Designing a helical minibinder against HypC/HupF

This site on the bacterial hydrogenase assembly chaperone HypC/HupF posed a mixed chemical problem. A binder had to cover nonpolar side chains on the target's strands, accommodate the polar groups between them, and reach a helix where leucines lay among acidic residues.

Target sequence: MCLAVPGKIIKIKDETKIAEVDFGSVVRKASLRLLPDAKVGDWVLVHAGFAIQVLHEQDAMETLKLLEELAQCEPE

The starting binder had 81 residues in three helices: GHHDDEIEIAALERLLRAIQGDMRALDDMVRRFKRRLAETDDDEVRRRLRRILGSGALRRRMRDYREAHRRVVRALRELRQ

The two are predicted to dock like this:
């Protein structure tokens, strides 16, 4: 799957600007190099180890619902 | 230092390619769904595909990828000065 998945920042290491991002079932690290103003609690799109965009919470929820619908439409 | 910049440039170049790939994959998926919408006999499948294709979230995701692409290009330009 090639779509960036939204997750919520739950921890930031200030010295390295590496975030821990919660995707519900897994937590992964992402660089905040491109988003220096991102904070714990923000929703972000993560791709290739980088946070690439901050999302409003409602937009993140709608994106997660869309991803679920997409998974149901590609059964084969 | 110089070496650190080269490592960062390589990582950002990989990100740029990944964004471009996701944009292509999203376009391909939209084309496949439009084709299936035209061909399906199933009313539930038709309704679901119309909901997906008409989704504002889908449009916002493409916009987000374009903005991210521009941000990465700017970062690369700054590192290469």
């Amino acid at each position: 799957m090639c779509l960036a998945v939204p997750g919520k920042i739950i921890k930031i290491k200030d010295e390295t600007k590496i975030a821990e991002v919660d995707f519900g079932s897994v937590v992964r690290k992402a660089s905040l190099r491109l988003l220096p103003d991102a904070k714990v609690g923000d929703w972000v799109l993560v791709h290739a180890g980088f946070a690439i965009q901050v999302l409003h919470e409602q937009d993140a929820m709608e994106t997660l619902k869309l991803l679920e619908e997409l998974a149901q439409c590609e059964p084969e | 230092g110089h070496h650190d910049d080269e490592i960062e440039i390589a990582a950002l170049e990989r990100l740029l390619r990944a964004i471009q790939g996701d944009m292509r994959a999203l376009d391909d998926m939209v084309r496949r769904f439009k084709r299936r919408l035209a061909e399906t006999d199933d009313d539930e499948v038709r309704r679901r595909l119309r909901r997906i294709l008409g989704s504002g979230a889908l449009r916002r995701r493409m916009r987000d990828y374009r903005e991210a692409h521009r941000r990465v290009v700017r970062a690369l330009r700054e590192l290469r000065q």

All structures and outcomes here were computed, and none came from a binding experiment. Each variant made replacements in the template, meaning the best binder so far, and was compared with it.

1. E8D+R36E changed helix 1, where Glu8 formed a salt bridge with target Arg33 and Arg36 hydrogen-bonded to the backbone of target Cys73. The calculation disfavored the pair. Asp8 kept the bridge, while Glu36 had no stable partner. The lost backbone bond may have been the cost, though neither replacement was tested alone.

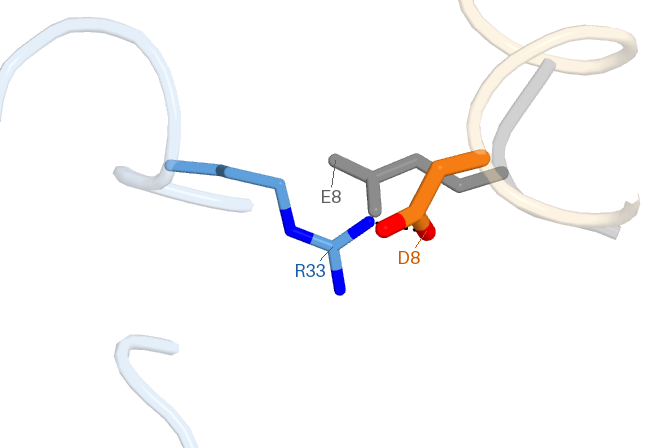
E8D beside target Arg33, with the old side chain gray, the new one orange and target residues blue. These views use one predicted model apiece and draw its polar contacts as dashes; only those that persist from model to model count as bonds in the text.

2. I19A+V72T replaced residues in helices 1 and 3 that only grazed target His47 and Leu34, respectively. This variant was expected to be a stronger binder and became the template. Both new side chains stayed peripheral, but binder Arg48 and Arg61 gained salt bridges to target Glu69 and Asp59, while some hydrogen bonds disappeared. Any benefit was probably indirect.

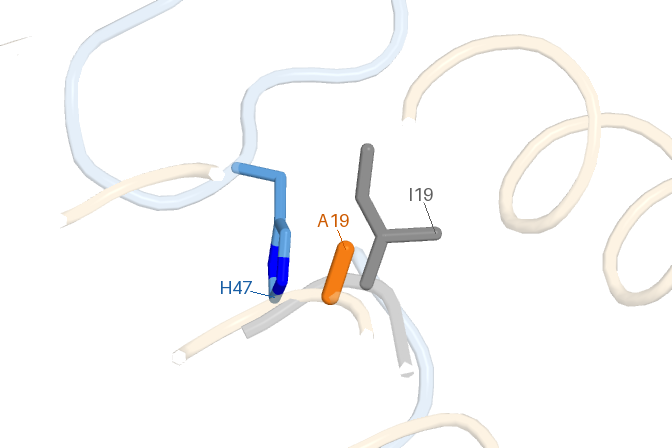
I19A beside target His47.

3. L79F enlarged a leucine near the end of helix 3 that brushed target Arg33. The modelled interaction got weaker. Phe79 made the same marginal contact, so the contacts offered no explanation.

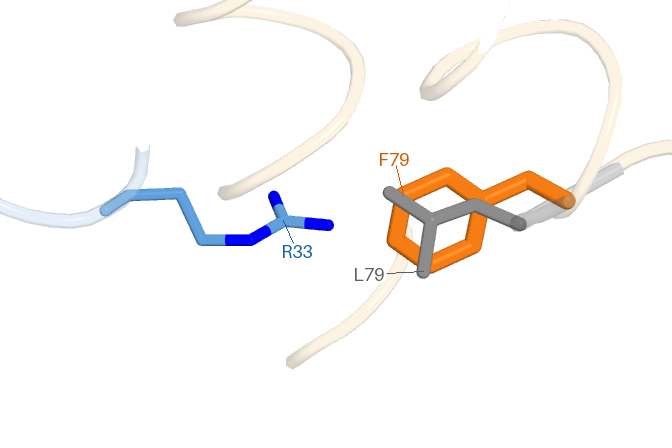
L79F beside target Arg33.

4. G1N altered the binder's first residue, which had no lasting contact with the target. Predicted binding was essentially unchanged, and the template stayed. Asn1 also remained free, and the loss of packing between binder Ala18 and target His47 seemed to matter little.

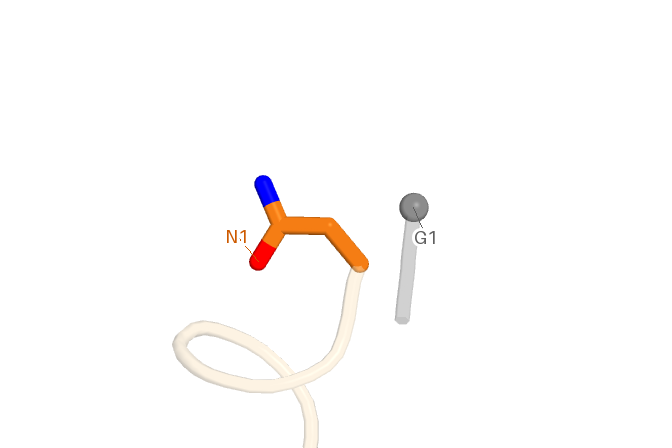
G1N, with no target residue near enough to draw.

5. E8R+R48A reversed the charge facing target Arg33 and shortened Arg48 in helix 2, which had engaged target Glu69, Gln72 and Cys73. A large predicted loss followed. The binder could not be placed reliably. Repulsion from target Arg33 and the removal of salt bridges were plausible causes that could not be separated.

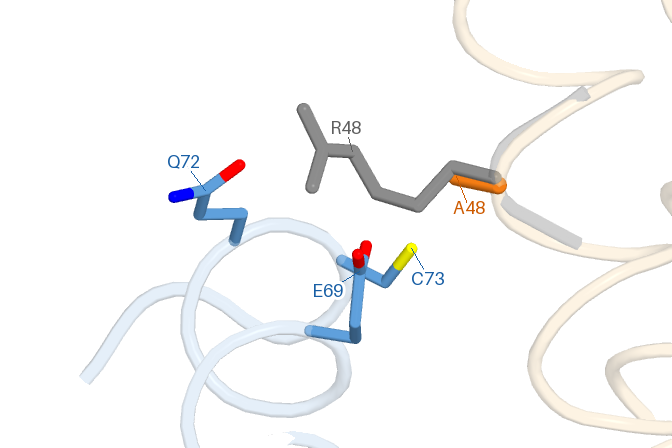
R48A, overlaid on the template's pose, with target Glu69, Gln72 and Cys73.

6. R60W+L79I changed helix 3, where Arg60 formed salt bridges with target Asp59 and Glu62, and Leu79 skimmed target Arg33. The variant was strongly disfavored by the calculation. Ile79 stayed marginal and Trp60 found no steady partner, suggesting that a neutral ring could not substitute for a positive charge at this acidic patch.

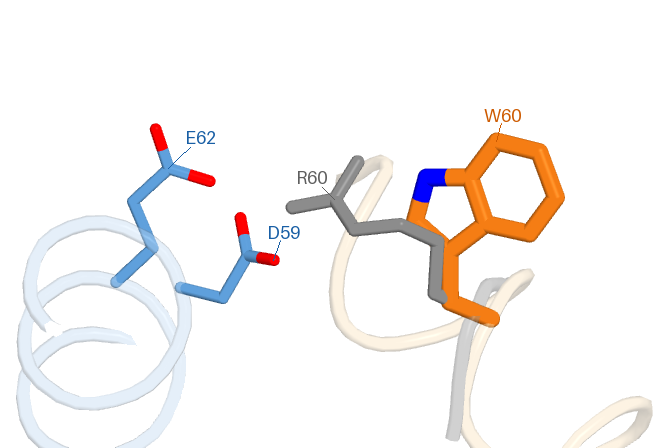
R60W with target Asp59 and Glu62.

7. D64Q replaced a helix 3 aspartate that lay against target Leu45 and hydrogen-bonded to target Gln53. The modelled interaction got much weaker. Gln64 still touched Gln53 but lost the bond and the Leu45 contact, and binder Arg61 changed partners. The short carboxylate apparently fitted where a longer amide did not.

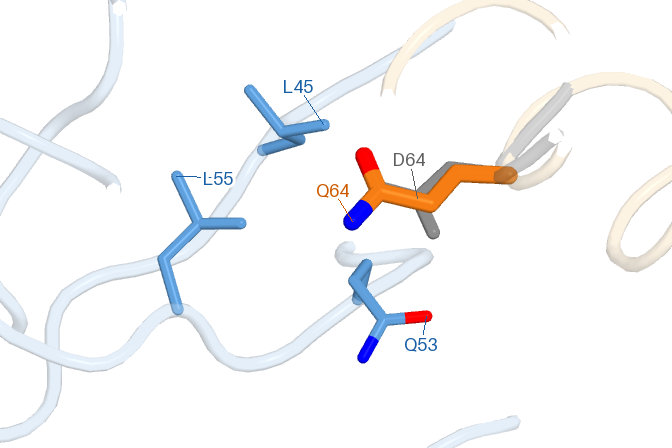
D64Q with target Leu45, Gln53 and Leu55.

8. A19T+L26Y+R60Y altered Ala19, at the fringe of target His47; Leu26, which rested on target Cys2 and Leu3 from helix 1; and Arg60, paired with target Asp59 and Glu62. The result was expected to be a much weaker binder. Thr19 stayed peripheral, Tyr26 kept only Leu3, and Tyr60 disengaged. As in variant 6, the lost salt bridges were a likely contributor.

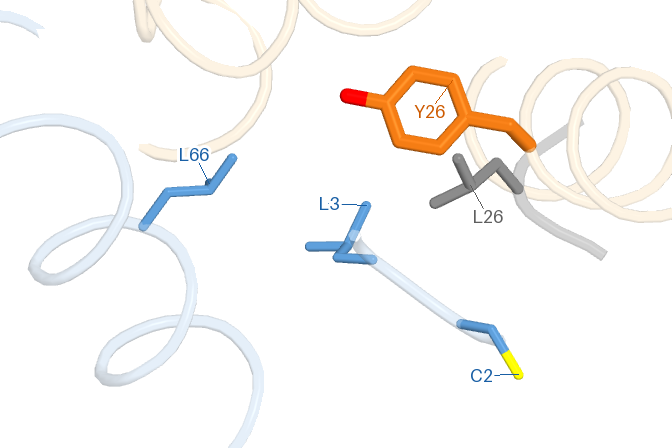
L26Y with target Cys2, Leu3 and Leu66.

9. R48M+A68R removed the charge beside target Glu69, Gln72 and Cys73, and enlarged a helix 3 alanine seated on target Ile52. The calculation heavily disfavored the combination. No dependable binding arrangement emerged. A long, charged arginine may have been unable to fit the nonpolar spot that alanine occupied, although Met48 could also have contributed.

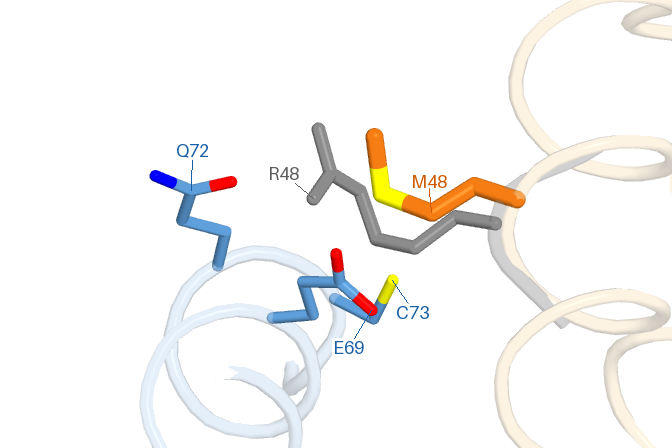
R48M with target Glu69, Gln72 and Cys73.

10. A11G+L49K+R51Q changed Ala11 in helix 1, which lay on target Phe50, and two helix 2 residues: Leu49, grazing target Cys73, and Arg51, salt-bridged to target Glu69. The predicted loss was large. With the binder's position uncertain, the cause was unclear, but glycine tends to loosen helices and glutamine cannot form a salt bridge.

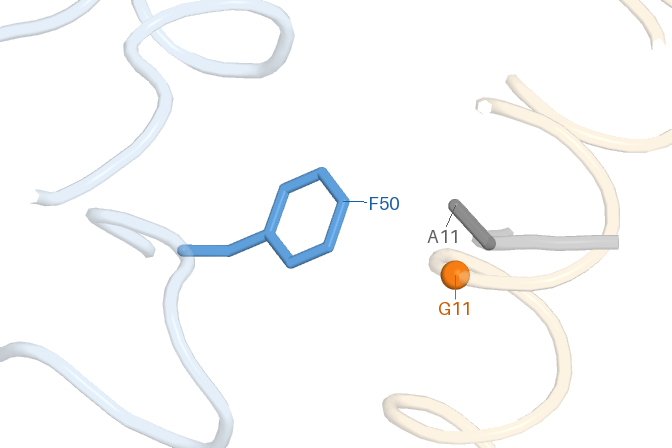
A11G beside target Phe50.

11. R61L replaced a helix 3 arginine that touched target Leu3, Leu45 and Leu55, paired with target Asp59 and hydrogen-bonded to target Thr63. The modelled interaction got stronger, and the replacement was carried forward. Leu61 retained only Leu45, while binder Asp22 and Ala57 gained packing against target Leu3 and Leu66. A compact nonpolar side chain probably suited these leucine-rich surroundings, even at the price of polar bonds here and elsewhere.

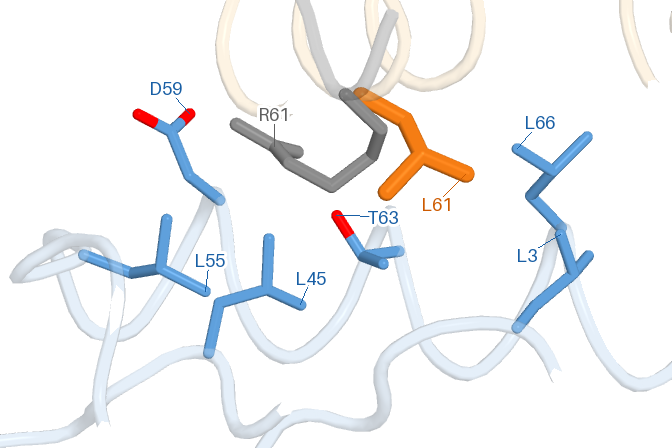
R61L with target Leu3, Leu45, Leu55, Asp59, Thr63 and Leu66.

12. A25G removed a helix 1 methyl group that rested on target Met1. The calculation showed no clear preference, so the template kept alanine. Gly25 hardly reached Met1, suggesting that this contact contributed little.

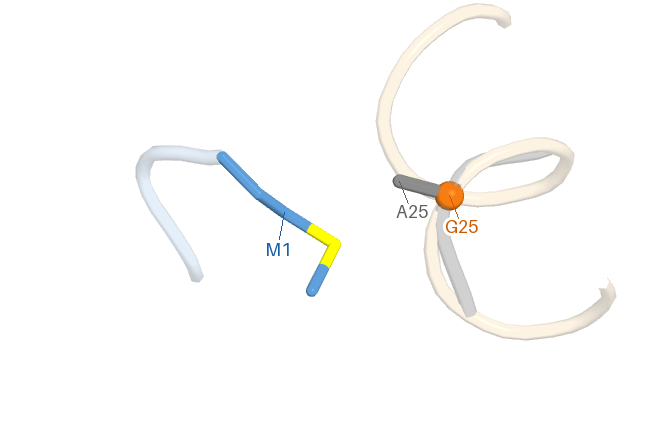
A25G beside target Met1.

13. E39A neutralized a helix 1 glutamate that had no regular target partner. There was no appreciable predicted gain or loss, and the template stood. Ala39 likewise stayed off the interface, which probably explained the tolerance.

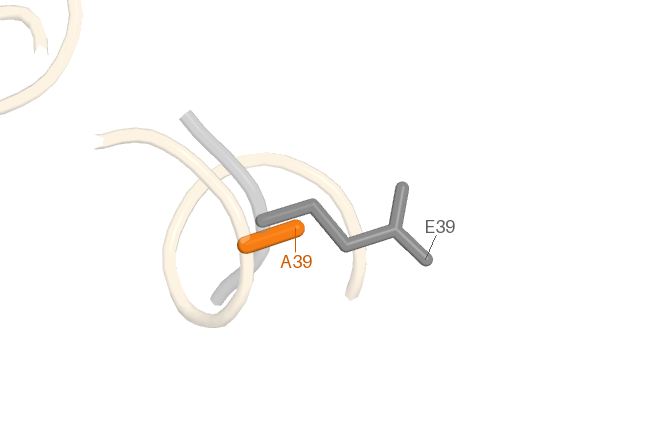
E39A, with no target residue close enough to show.

14. E8A+A19I+R48Q removed the salt bridge to target Arg33, restored isoleucine near target His47, and replaced Arg48, which by now touched only target Cys73. The calculation favored this variant, making it the template. Gln48 kept that contact, while Ala8 and Ile19 were marginal. Binder Asp22 regained a hydrogen bond to target His47, lost in variant 11, and binder Leu79 settled against target Arg33. These shifts may have helped, but no single replacement could be credited.

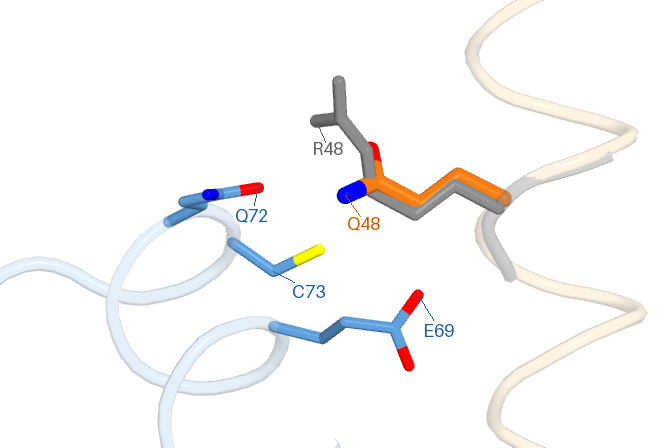
R48Q with target Glu69, Gln72 and Cys73.

15. S55E+D64L+Y65V changed a loop serine that brushed target Leu66, along with Asp64 and Tyr65 in helix 3, which hydrogen-bonded to target Gln53 and the backbone of target Ala4. The modelled interaction became far weaker. Glu55 sat near the like charge of target Glu69, and Val65 lost contact. Leu64 touched target Leu45, Gln53 and Leu55 without the hydrogen bond. Added packing apparently could not offset repulsion and missing polar bonds.

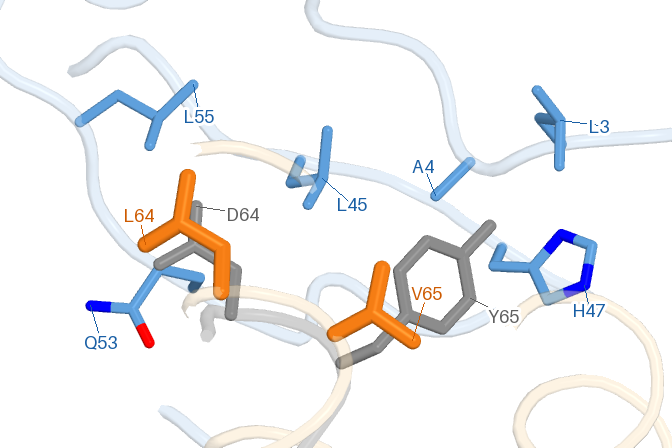
D64L+Y65V with target Leu3, Ala4, Leu45, His47, Gln53 and Leu55.

16. D22E+F33N+L58N lengthened Asp22, which touched target Leu3 and bonded to His47, and replaced Phe33, lying on target Leu70, Cys73 and Glu74, and Leu58, lying on target Leu66. This variant was expected to be a far weaker binder. It gave no trustworthy complex. Polar asparagines in helices 1 and 3 probably covered the target's leucines poorly, though Glu22 may also have hurt.

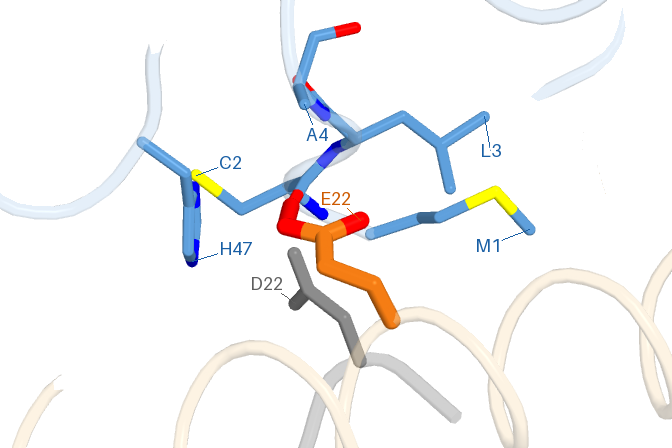
D22E with target Met1, Cys2, Leu3, Ala4 and His47.

17. A8L enlarged the helix 1 alanine that just reached target Arg33. Predicted binding stayed about level, and the template was retained. Leu8 packed against target Arg33 and Phe50 while binder Leu79 lost its contact with Arg33, perhaps an even trade.

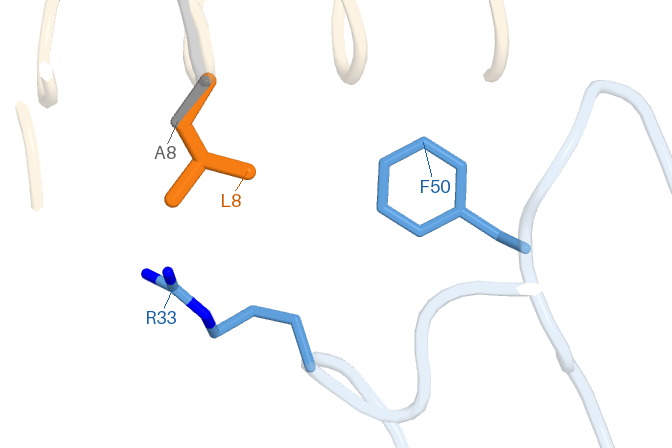
A8L with target Arg33 and Phe50.

The best design was variant 14, which differed from the start by E8A+R48Q+R61L+V72T and was expected to be a far stronger binder, with a confidently modelled interface.

Final sequence: GHHDDEIAIAALERLLRAIQGDMRALDDMVRRFKRRLAETDDDEVRRQLRRILGSGALRRLMRDYREAHRRTVRALRELRQ

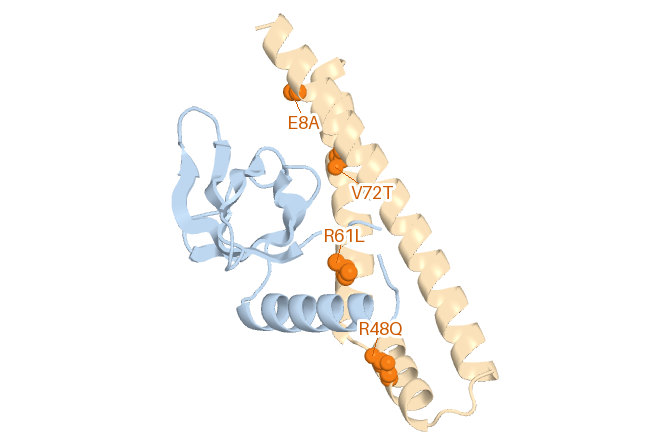
The final complex, with the target pale blue, the binder pale orange and side chains that differ from the start as orange spheres.

Overall, the predictions favored nonpolar cover for the target's nonpolar patches. Binder Ala11, Leu12, Leu15 and Ala68 covered the patch around target Phe50 and Ile52, while binder Met29, Phe33, Ile52 and Leu58 covered target Leu66 and Leu70. The clearest single gain came from leucine in place of arginine at binder position 61, against target Leu45.

Among polar residues, the predictions favored a short, hydrogen-bonding aspartate at binder position 64, facing target Gln53. Combined replacements also pointed, less firmly, to keeping binder Arg60 at target Asp59 and Glu62, and binder Tyr65 at the backbone of target Ala4. Binder positions 8 and 48 did not need a charge, and positions 1, 25 and 39 tolerated the replacements tried. The disfavored combinations suggested avoiding aromatic rings at binder position 60, a bulky charge at 68, polar side chains at 33 and 58, and like charges beside target Arg33 or Glu69.